Substitutions in an antibody Fv against ribosomal subunit interface protein

Target, ribosomal subunit interface protein: MEIKTTGFDVLNEQDRKDFEKLSNEYSEKLLRKLKNISSLAIHLKDYSKEGKRSKYSIHARVLAPTKRDFKAEAFDWDFKRTLHKVFKKLENEIEHEFHASDEHKR

Starting Fv, with VH and VL each numbered sequentially: VH: QVQLQESGPGLVKPSQTLSLSCTVSGGSISDDDYYWSWIRQYPGKGLEWIGYIDAFELTNYNPSLKSRITISQHTSENQFSLKLNSVTVADTAVYYCARADTRGILGITIDIWGQGTMVTVSS VL: QSVLTQPPSASGSPGQSVTISCTGTSSDVGYFNGVSWYQHHPGKAPKLIISEDSKRPSGVPDRFSGSKSGNTASLTVSGLQAEDEAEYYCSSYIGPNTHVFGGGTKLTVL

Computed backbone of the complex, before any changes:
């Protein structure tokens, strides 16, 4: 699985460690639902004004080998919370696809 | 309407652990948009923020209390809890649980409070 | 930790207006430090009356208003009523995920 990040220049060392830990943990959860993942792409925007505080925007995309594509975005004042939110939304998007498929078969 | 209610013993002996619970009704402790806080008020004095927990079990604690605090989530009961170790008379206060909304454009707002529970630390 | 400064007391007669100040440093009460105001009657839950400097939550009378200029936030209570007698606290979000409170103002309705 390829992990691709953009916009991470604004993160400190602790935020980067948190990303590595959380992306590994959530990647394991996503793999159990999808069986395989070709890539995970994470794009971060930081909305700082006057250099005092950050509000984060994270866009995430999971691409499976079968070209299935799942996207989510989240916003928060804390990087770690934003990351948790976006991964939870990705899991929900995957569940939605399975629930829609189940309703169609019935 | 979302409502918060504190519960726990009103009297705790010095050196023991203060344990409080907060029950959330009309809403979910698992809502990603909120974090769940403890705040206390000393007799005749101002308010002190203690810390929070969120739906992801992330915590943040007041640095002055950090070594003594544990805040935990109890999702099946729709509750969150405070443990404060090694209490002294200085920990005598009214303890509030509260909800904070993370969706604001000027930061985070504590928007809903419980009624508070008086905790006295005395022999 | 930061201390927000409020007057310890304020008073007014019914029907008048009272303004309560909340002052901090530029780091504690700046442009992106959203200020909230709470009304607290003894024995009851504190109630949010102003958020994000000037926003009034649903169900709060429009005689409550908030503003911020420089490093000072202000709560104004117009058309003062007996039920407005309470303690009023300001708070500021100073990030990351950290809140500070003012010392409180006891508002007396004469």
């Amino acid at each position: 699985m390829e992990i691709k990040t953009t916009g991470f220049d604004v993160l400190n060392e602790q935020d980067r460690k948190d990303f590595e830990k959380l992306s590994n943990e959530y990647s394991e959860k996503l793999l159990r639902k999808l069986k395989n993942i070709s890539s995970l792409a994470i794009h971060l925007k930081d909305y700082s004004k006057e250099g005092k505080r950050s509000k984060y925007s994270i866009h995430a995309r999971v691409l499976a080998p079968t070209k299935r594509d799942f996207k989510a975005e989240a916003f928060d004042w804390d990087f770690k919370r934003t990351l948790h939110k976006v991964f939870k939304k990705l899991e929900n998007e995957i569940e939605h696809e399975f629930h829609a498929s189940d309703e169609h078969k019935r | 309407q979302v409502q918060l209610q504190e519960s726990g013993p009103g009297l705790v002996k010095p050196s023991q652990t203060l344990s409080l619970s907060c029950t959330v009704s009309g809403g979910s402790i698992s809502d990603d948009d909120y974090y769940w806080s403890w705040i206390r008020q000393y007799p005749g004095k101002g308010l002190e923020w203690i810390g929070y927990i969120d739906a992801f079990e992330l915590t943040n604690y007041n640095p002055s209390l950090k070594s003594r605090i544990t805040i935990s989530q109890h999702t099946s009961e729709n509750q969150f809890s405070l443990k404060l170790n090694s209490v002294t008379v200085a920990d005598t206060a009214v303890y509030y649980c509260a909800r904070a909304d993370t969706r604001g454009i000027l930061g985070i707002t504590i928007d809903i409070w419980g009624q508070g529970t008086m905790v006295t630390v005395s022999s | 930790q930061s201390v927000l400064t409020q007057p310890p007391s304020a008073s007014g007669s019914p029907g008048q207006s009272v303004t309560i100040s909340c002052t901090g440093t530029s780091s504690d009460v700046g442009y992106f430090n959203g200020v909230s105001w709470y009304q607290h009657h003894p024995g009851k839950a504190p109630k949010l009356i102003i958020s994000e400097d000037s926003k009034r939550p649903s169900g709060v009378p429009d005689r409550f208003s908030g503003s911020k200029s420089g490093n000072t936030a202000s709560l104004t209570v117009s058309g003062l009523q007996a039920e407005d007698e309470a303690e009023y606290y300001c708070s500021s979000y100073i990030g990351p995920n950290t809140h500070v409170f003012g010392g409180g103002t006891k508002l007396t309705v004469l």

All structures and binding effects described here were predicted by computer, not measured at the bench.

1. Carrying VH D54N + VL S26A + VL N33L + VL Y93R, the Fv was predicted to bind far more weakly than the starting baseline. VH Asp54, in CDR-H2, had formed a salt bridge with target Arg81, which neutral asparagine cannot do. The three VL residues had only grazed the target. The lost charge was a plausible cause, but the mutant had no reliable pose to inspect.

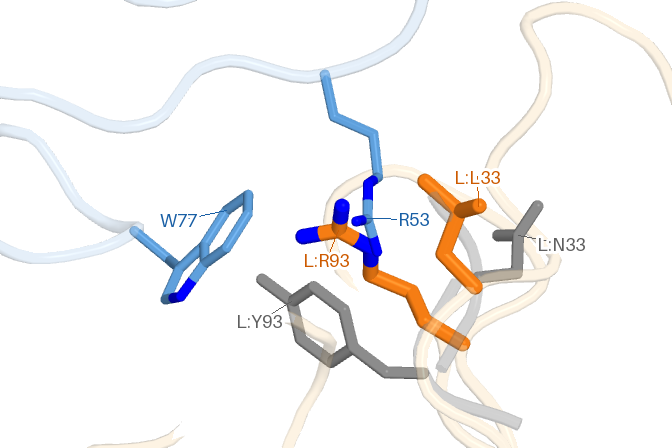
VL Y93R + VL N33L overlaid on the baseline pose, with old side chains gray, new ones orange, and target Arg53 and Trp77 blue. These views use one predicted model apiece and draw its polar contacts as dashes; some don't hold up in repeat predictions, and the text doesn't count them.

2. With VH F56Y + VH G107V, the Fv was expected to bind far less avidly, and it could not be placed with confidence. VH Phe56 had rested against the target's helical His84, Lys85 and Lys88, while VH Gly107 had brushed target Trp77. An added hydroxyl may have fitted poorly against the helix, or branched valine may have strained CDR-H3.

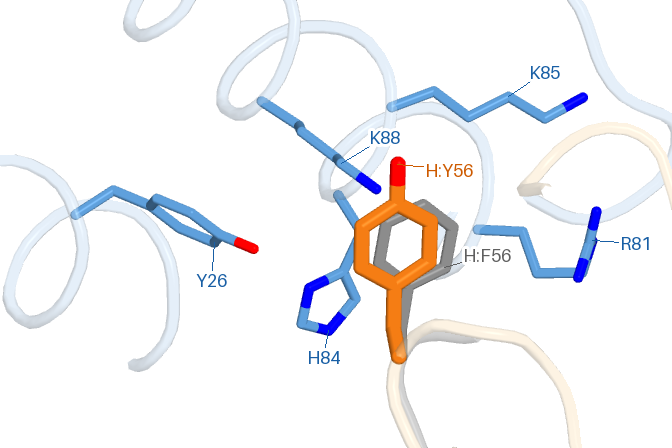
VH F56Y overlaid on the baseline pose, near target His84, Lys85 and Lys88.

3. In terms of predicted binding, VH D54E + VL Y93L was a step backward. Glutamate kept the charge that had paired with target Arg81 but added a methylene, so the salt bridge may have depended on reach. Leucine also removed a ring lying near target Arg53 and Trp77, and the uncertain pose left both explanations open.

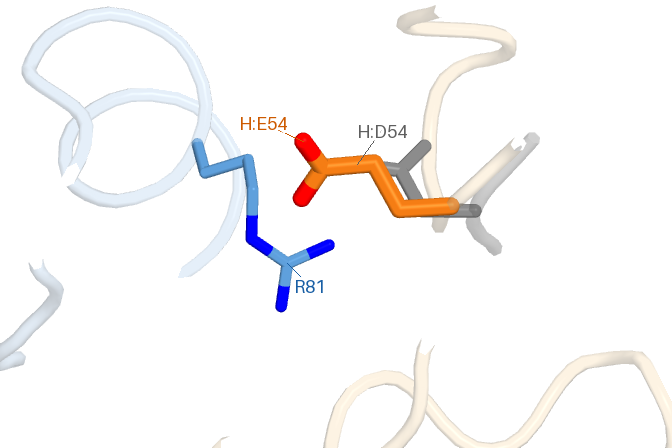
VH D54E overlaid on the baseline pose, beside target Arg81.

4. VH I105E + VL G95N was worth a look, because it greatly improved predicted binding. VL Asn95 hydrogen-bonded to target Arg53, where glycine had made no steady contact. VH Glu105 only skimmed target Trp77, though an acid may have suited this basic neighborhood. The pose shifted: VH Tyr35 gained packing against target Arg81, VH Asp32 lost packing against target Lys85, and VH Thr102 traded hydrogen bonds to target Asp76 and Lys85 for backbone bonds to Lys55 and Trp77. Neither substitution could be credited alone, and both entered the baseline.

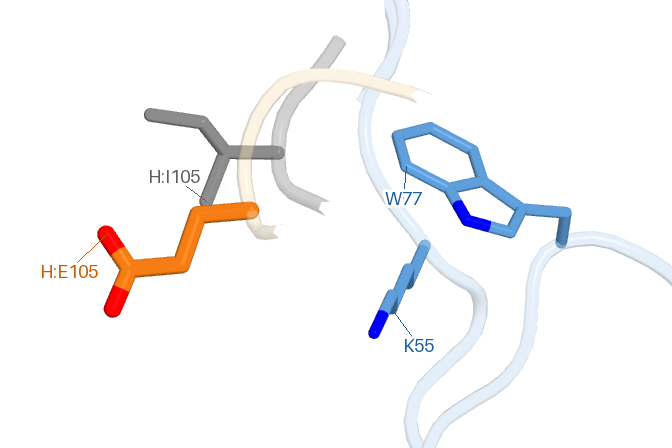
VH I105E with target Lys55 and Trp77.

5. Introducing VH D54E + VH L58A + VL G30P + VL Y31F sharply decreased computed affinity and left no dependable pose. VH Leu58 had lain against target Lys80 and Arg81, so alanine probably removed packing just as the acid facing Arg81 was lengthened. The two VL residues had made only light contacts around target Gly51.

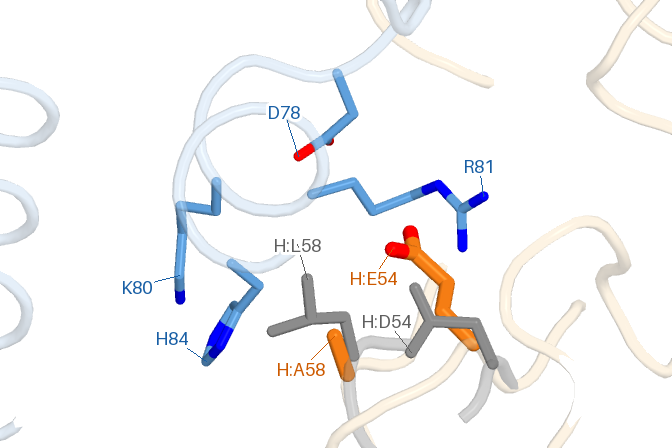
VH D54E + VH L58A overlaid on the baseline pose, near target Lys80 and Arg81.

6. Once VH E105I + VH L106G + VH G107S + VL G30E was engineered in, the target was predicted to find the Fv a far looser partner. The three VH residues had bordered target Trp77, and VL Gly30 had bordered target Glu50 and Gly51. Such faint contacts did not explain the result, and no clear pose emerged, though an altered CDR-H3 shape or charge was possible.

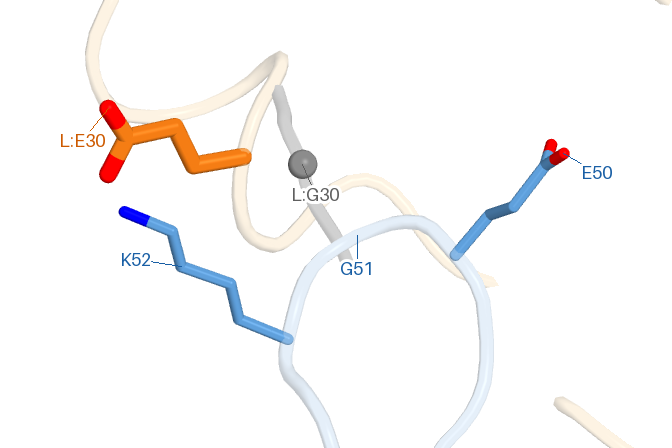
VL G30E with target Glu50, Gly51 and Lys52.

7. Carrying VH Y35F + VH G104I, the Fv was modelled as a weaker binder than the baseline. VH Phe35 still leaned on target Arg81, but VH Thr102 lost its backbone hydrogen bonds to target Lys55 and Trp77, as did VH Asp32 to target Arg81. New packing elsewhere did not compensate. Replacing flexible glycine may have distorted CDR-H3, although the missing hydroxyl could also have mattered.

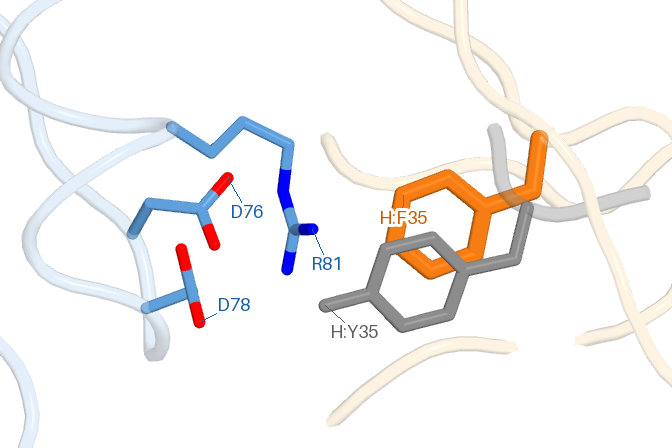
VH Y35F with target Asp76, Asp78 and Arg81.

8. With VH E57D + VH L58I + VL G30E + VL Y93W, the Fv was expected to bind more avidly, and this mutant became the baseline. VL Trp93 lay against target Arg53, whereas tyrosine had lain against Trp77. VL Tyr31 and Asn33 gained packing with target Lys52, and Asn33 hydrogen-bonded to the backbone of target Arg53. VH Ile58 preserved leucine's contacts, while VH Asp57 and VL Glu30 made little or none. A closer fit to the target's Lys52–Arg53 loop was the likeliest reason.

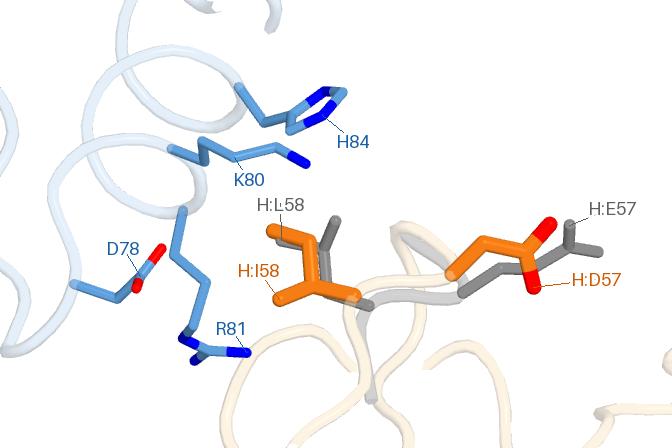
VH L58I + VH E57D with target Asp78, Lys80, Arg81 and His84.

9. In terms of computed binding, VH D54S + VH F56Y was a large step backward, with no trustworthy pose. Serine removed the charge facing target Arg81, and tyrosine added polarity to the ring against the target helix. Both positions had featured in earlier losses, though never alone.

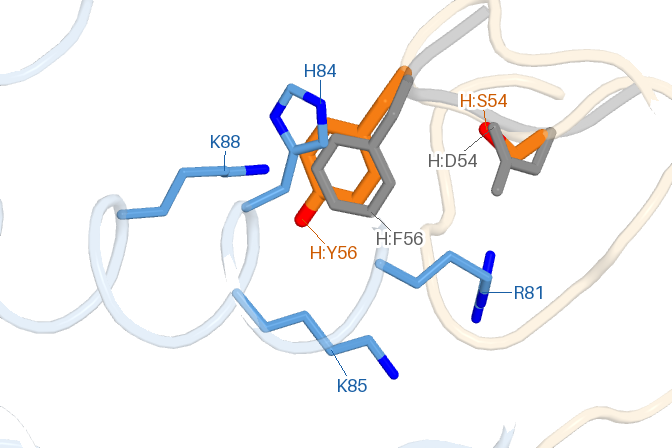
VH F56Y + VH D54S overlaid on the baseline pose, with target Arg81, His84, Lys85 and Lys88.

10. VL N97R improved predicted binding and was carried forward. Neither asparagine nor arginine at this CDR-L3 position held a steady target contact in this comparison. The gain therefore belonged to one substitution, but the contacts did not explain it.

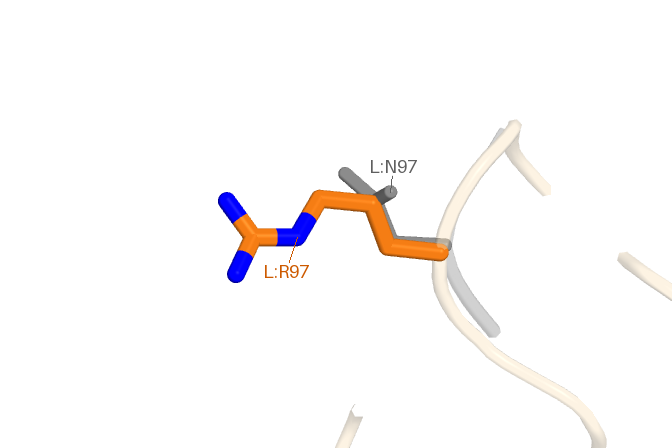
VL N97R, with no target residue near enough to be drawn.

11. Introducing VL Y31G left computed affinity about the same, and the baseline kept tyrosine. The ring's packing against target Lys52 and Arg53 dwindled to glancing contact, and VL Asn33 lost packing and a hydrogen bond there. VL Pro96 gained contact with target Trp77, perhaps offsetting these losses.

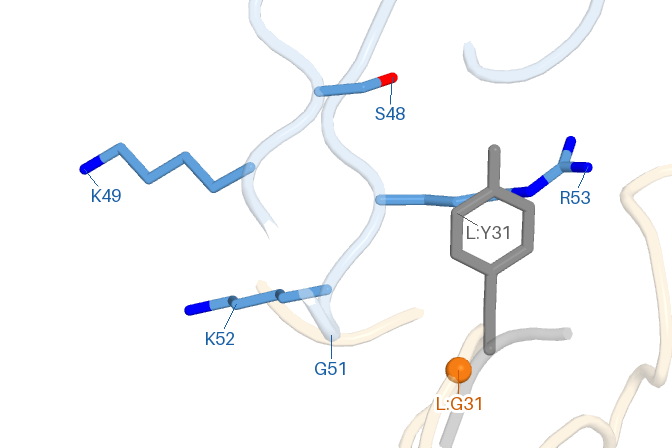
VL Y31G with target Gly51, Lys52 and Arg53.

12. With VH I108F + VL Y31W engineered in, the Fv became a far looser partner in the model. VH Ile108 had pressed against target Trp77, and VL Tyr31 against target Lys52 and Arg53. Neither larger replacement kept a steady contact, although VL Trp93 reached target Trp77. The added bulk may have been hard to accommodate at either site.

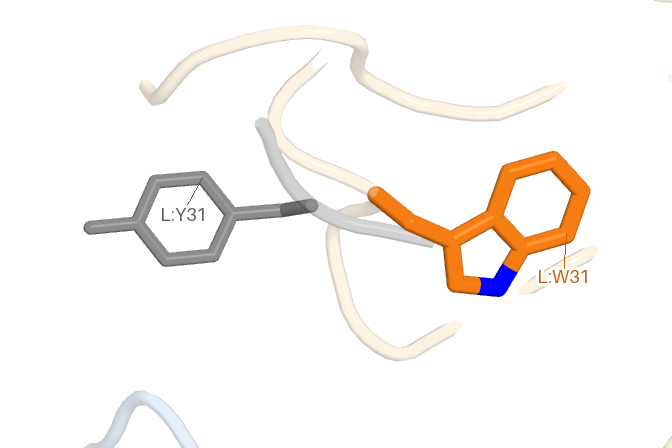
VL Y31W, with the baseline overlaid on the new pose and no target residue near enough to be drawn.

13. Carrying VH D32G + VH F56A + VH I58D + VL P96K, the Fv was predicted to be a far weaker binder, and its pose was unresolved. The mutant gave up the acid paired with target Lys88 and two hydrophobic side chains lining the target helix. It also put a positive charge where VL Pro96 had made a backbone hydrogen bond to target Arg53. Any of these could have hurt.

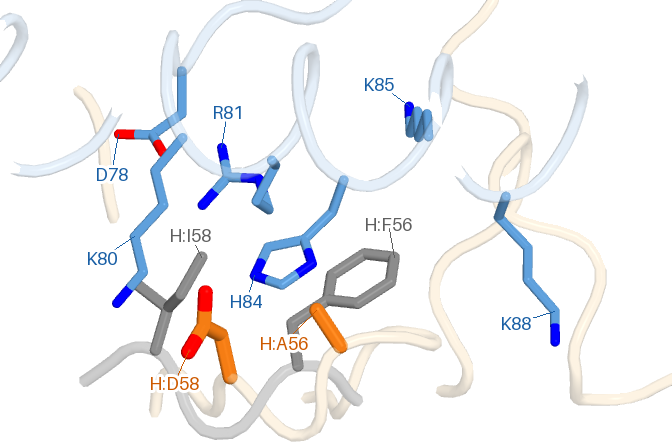
VH F56A + VH I58D with target Lys80, Arg81, His84, Lys85 and Lys88.

14. With VH L106Y, the Fv was expected to bind much as before, so the baseline stood. Tyrosine, like leucine, scarcely met target Trp77, suggesting a tolerant position. Extra packing between VH Phe56 and target Arg81 brought no clear benefit.

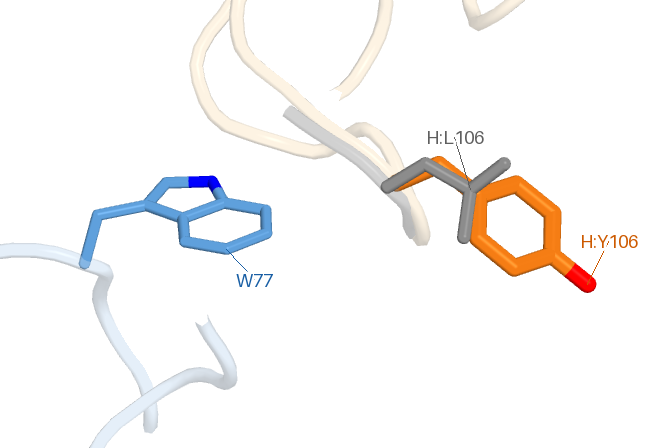
VH L106Y with target Trp77.

15. In terms of modelled binding, VH D32N + VH I108F was a major step backward, leaving no convincing pose. Asparagine could not retain the salt bridge to target Lys88, and phenylalanine again displaced the isoleucine against target Trp77. Two large losses cast suspicion on VH I108F without isolating it.

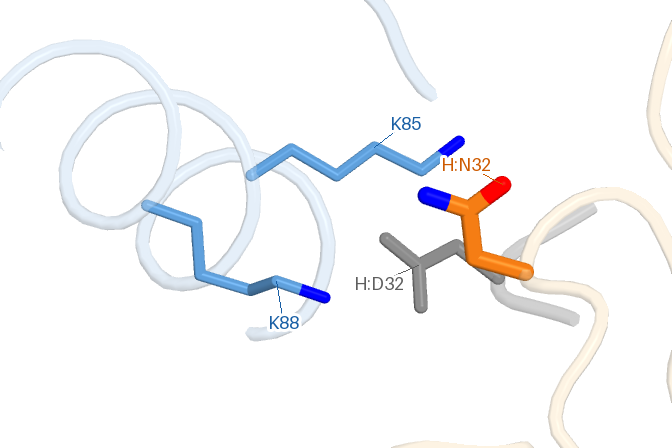
VH D32N overlaid on the baseline pose, with target Lys85 and Lys88.

16. VH L106A + VH G107W merited attention, as it improved predicted binding, and both substitutions joined the baseline. Where glycine had only brushed target Trp77, VH Trp107 packed against both target Trp77 and Arg53, while VH Ala106 stayed peripheral. VL Pro96 gained packing with target Trp77 and Asp78, although VH Arg103 and Gly104 lost backbone hydrogen bonds to target Lys55. A broad indole suits both aromatic and arginine neighbors, making it the likelier contributor, but alanine may have helped.

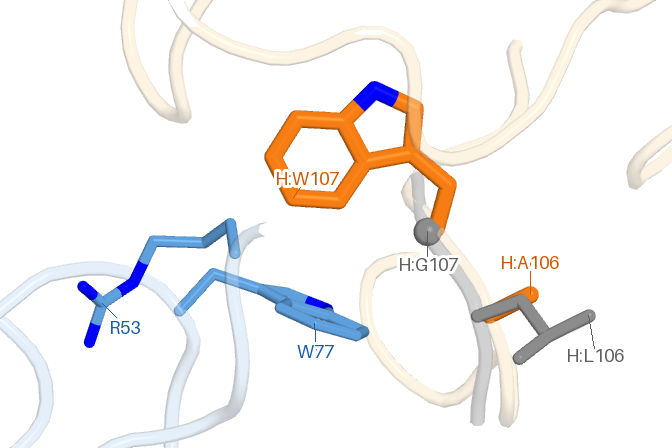
VH G107W + VH L106A with target Arg53 and Trp77.

17. Introducing VH D32G + VH I58R greatly decreased computed affinity, and the mutant had no reliable pose. VH Ile58 had nestled against target Lys80 and Arg81, where arginine probably met charge repulsion. Glycine at VH position 32 removed an acid and may have loosened the backbone that hydrogen-bonded to target Arg81.

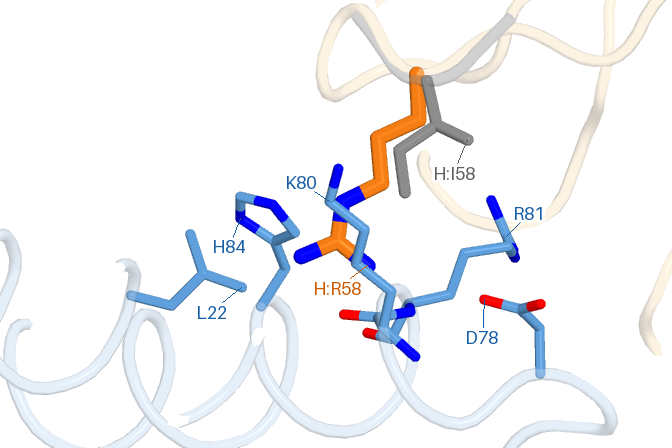
VH I58R overlaid on the baseline pose, near target Lys80, Arg81 and His84.

The best design was mutant 16, which had a confidently modelled interface and was predicted to bind far better than the start. It carried E57D + L58I + I105E + L106A + G107W in VH and G30E + Y93W + G95N + N97R in VL.

Final Fv: VH: QVQLQESGPGLVKPSQTLSLSCTVSGGSISDDDYYWSWIRQYPGKGLEWIGYIDAFDITNYNPSLKSRITISQHTSENQFSLKLNSVTVADTAVYYCARADTRGEAWITIDIWGQGTMVTVSS VL: QSVLTQPPSASGSPGQSVTISCTGTSSDVEYFNGVSWYQHHPGKAPKLIISEDSKRPSGVPDRFSGSKSGNTASLTVSGLQAEDEAEYYCSSWINPRTHVFGGGTKLTVL

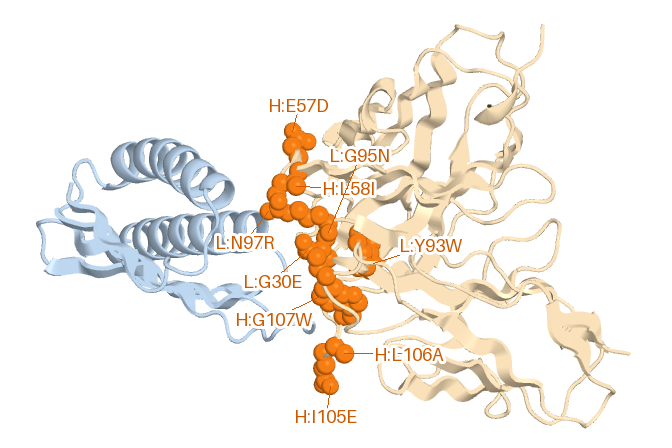
The final complex, with the target pale blue, the Fv pale orange, and side chains that differ from the start as orange spheres.

Along the target's basic helix, the predictions favored short acids beside hydrophobic side chains. VH Asp54 and Asp33 paired with target Arg81 and Lys85, respectively, and VH Asp32 made a backbone hydrogen bond to Arg81. VH Tyr35, Phe56 and Ile58 supplied the packing, a reminder that lysine and arginine offer nonpolar stems as well as charged tips.

At the target's loops, the predictions favored a large aromatic at VH 107 and isoleucine at VH 108 against target Trp77, with VL Tyr31, Phe32, Asn33 and Pro96 along target Gly51 to Arg53. They also favored arginine at VL 97, which in the final model formed salt bridges with target Asp15 and Asp78. VH 106 tolerated varied side chains, and the ring at VL 31 was dispensable.

The changes to avoid, all inferred from combined substitutions, were altering VH Asp32, Asp54 or Phe56, making VH 58 small or charged, and adding bulk at VH 104 or 108.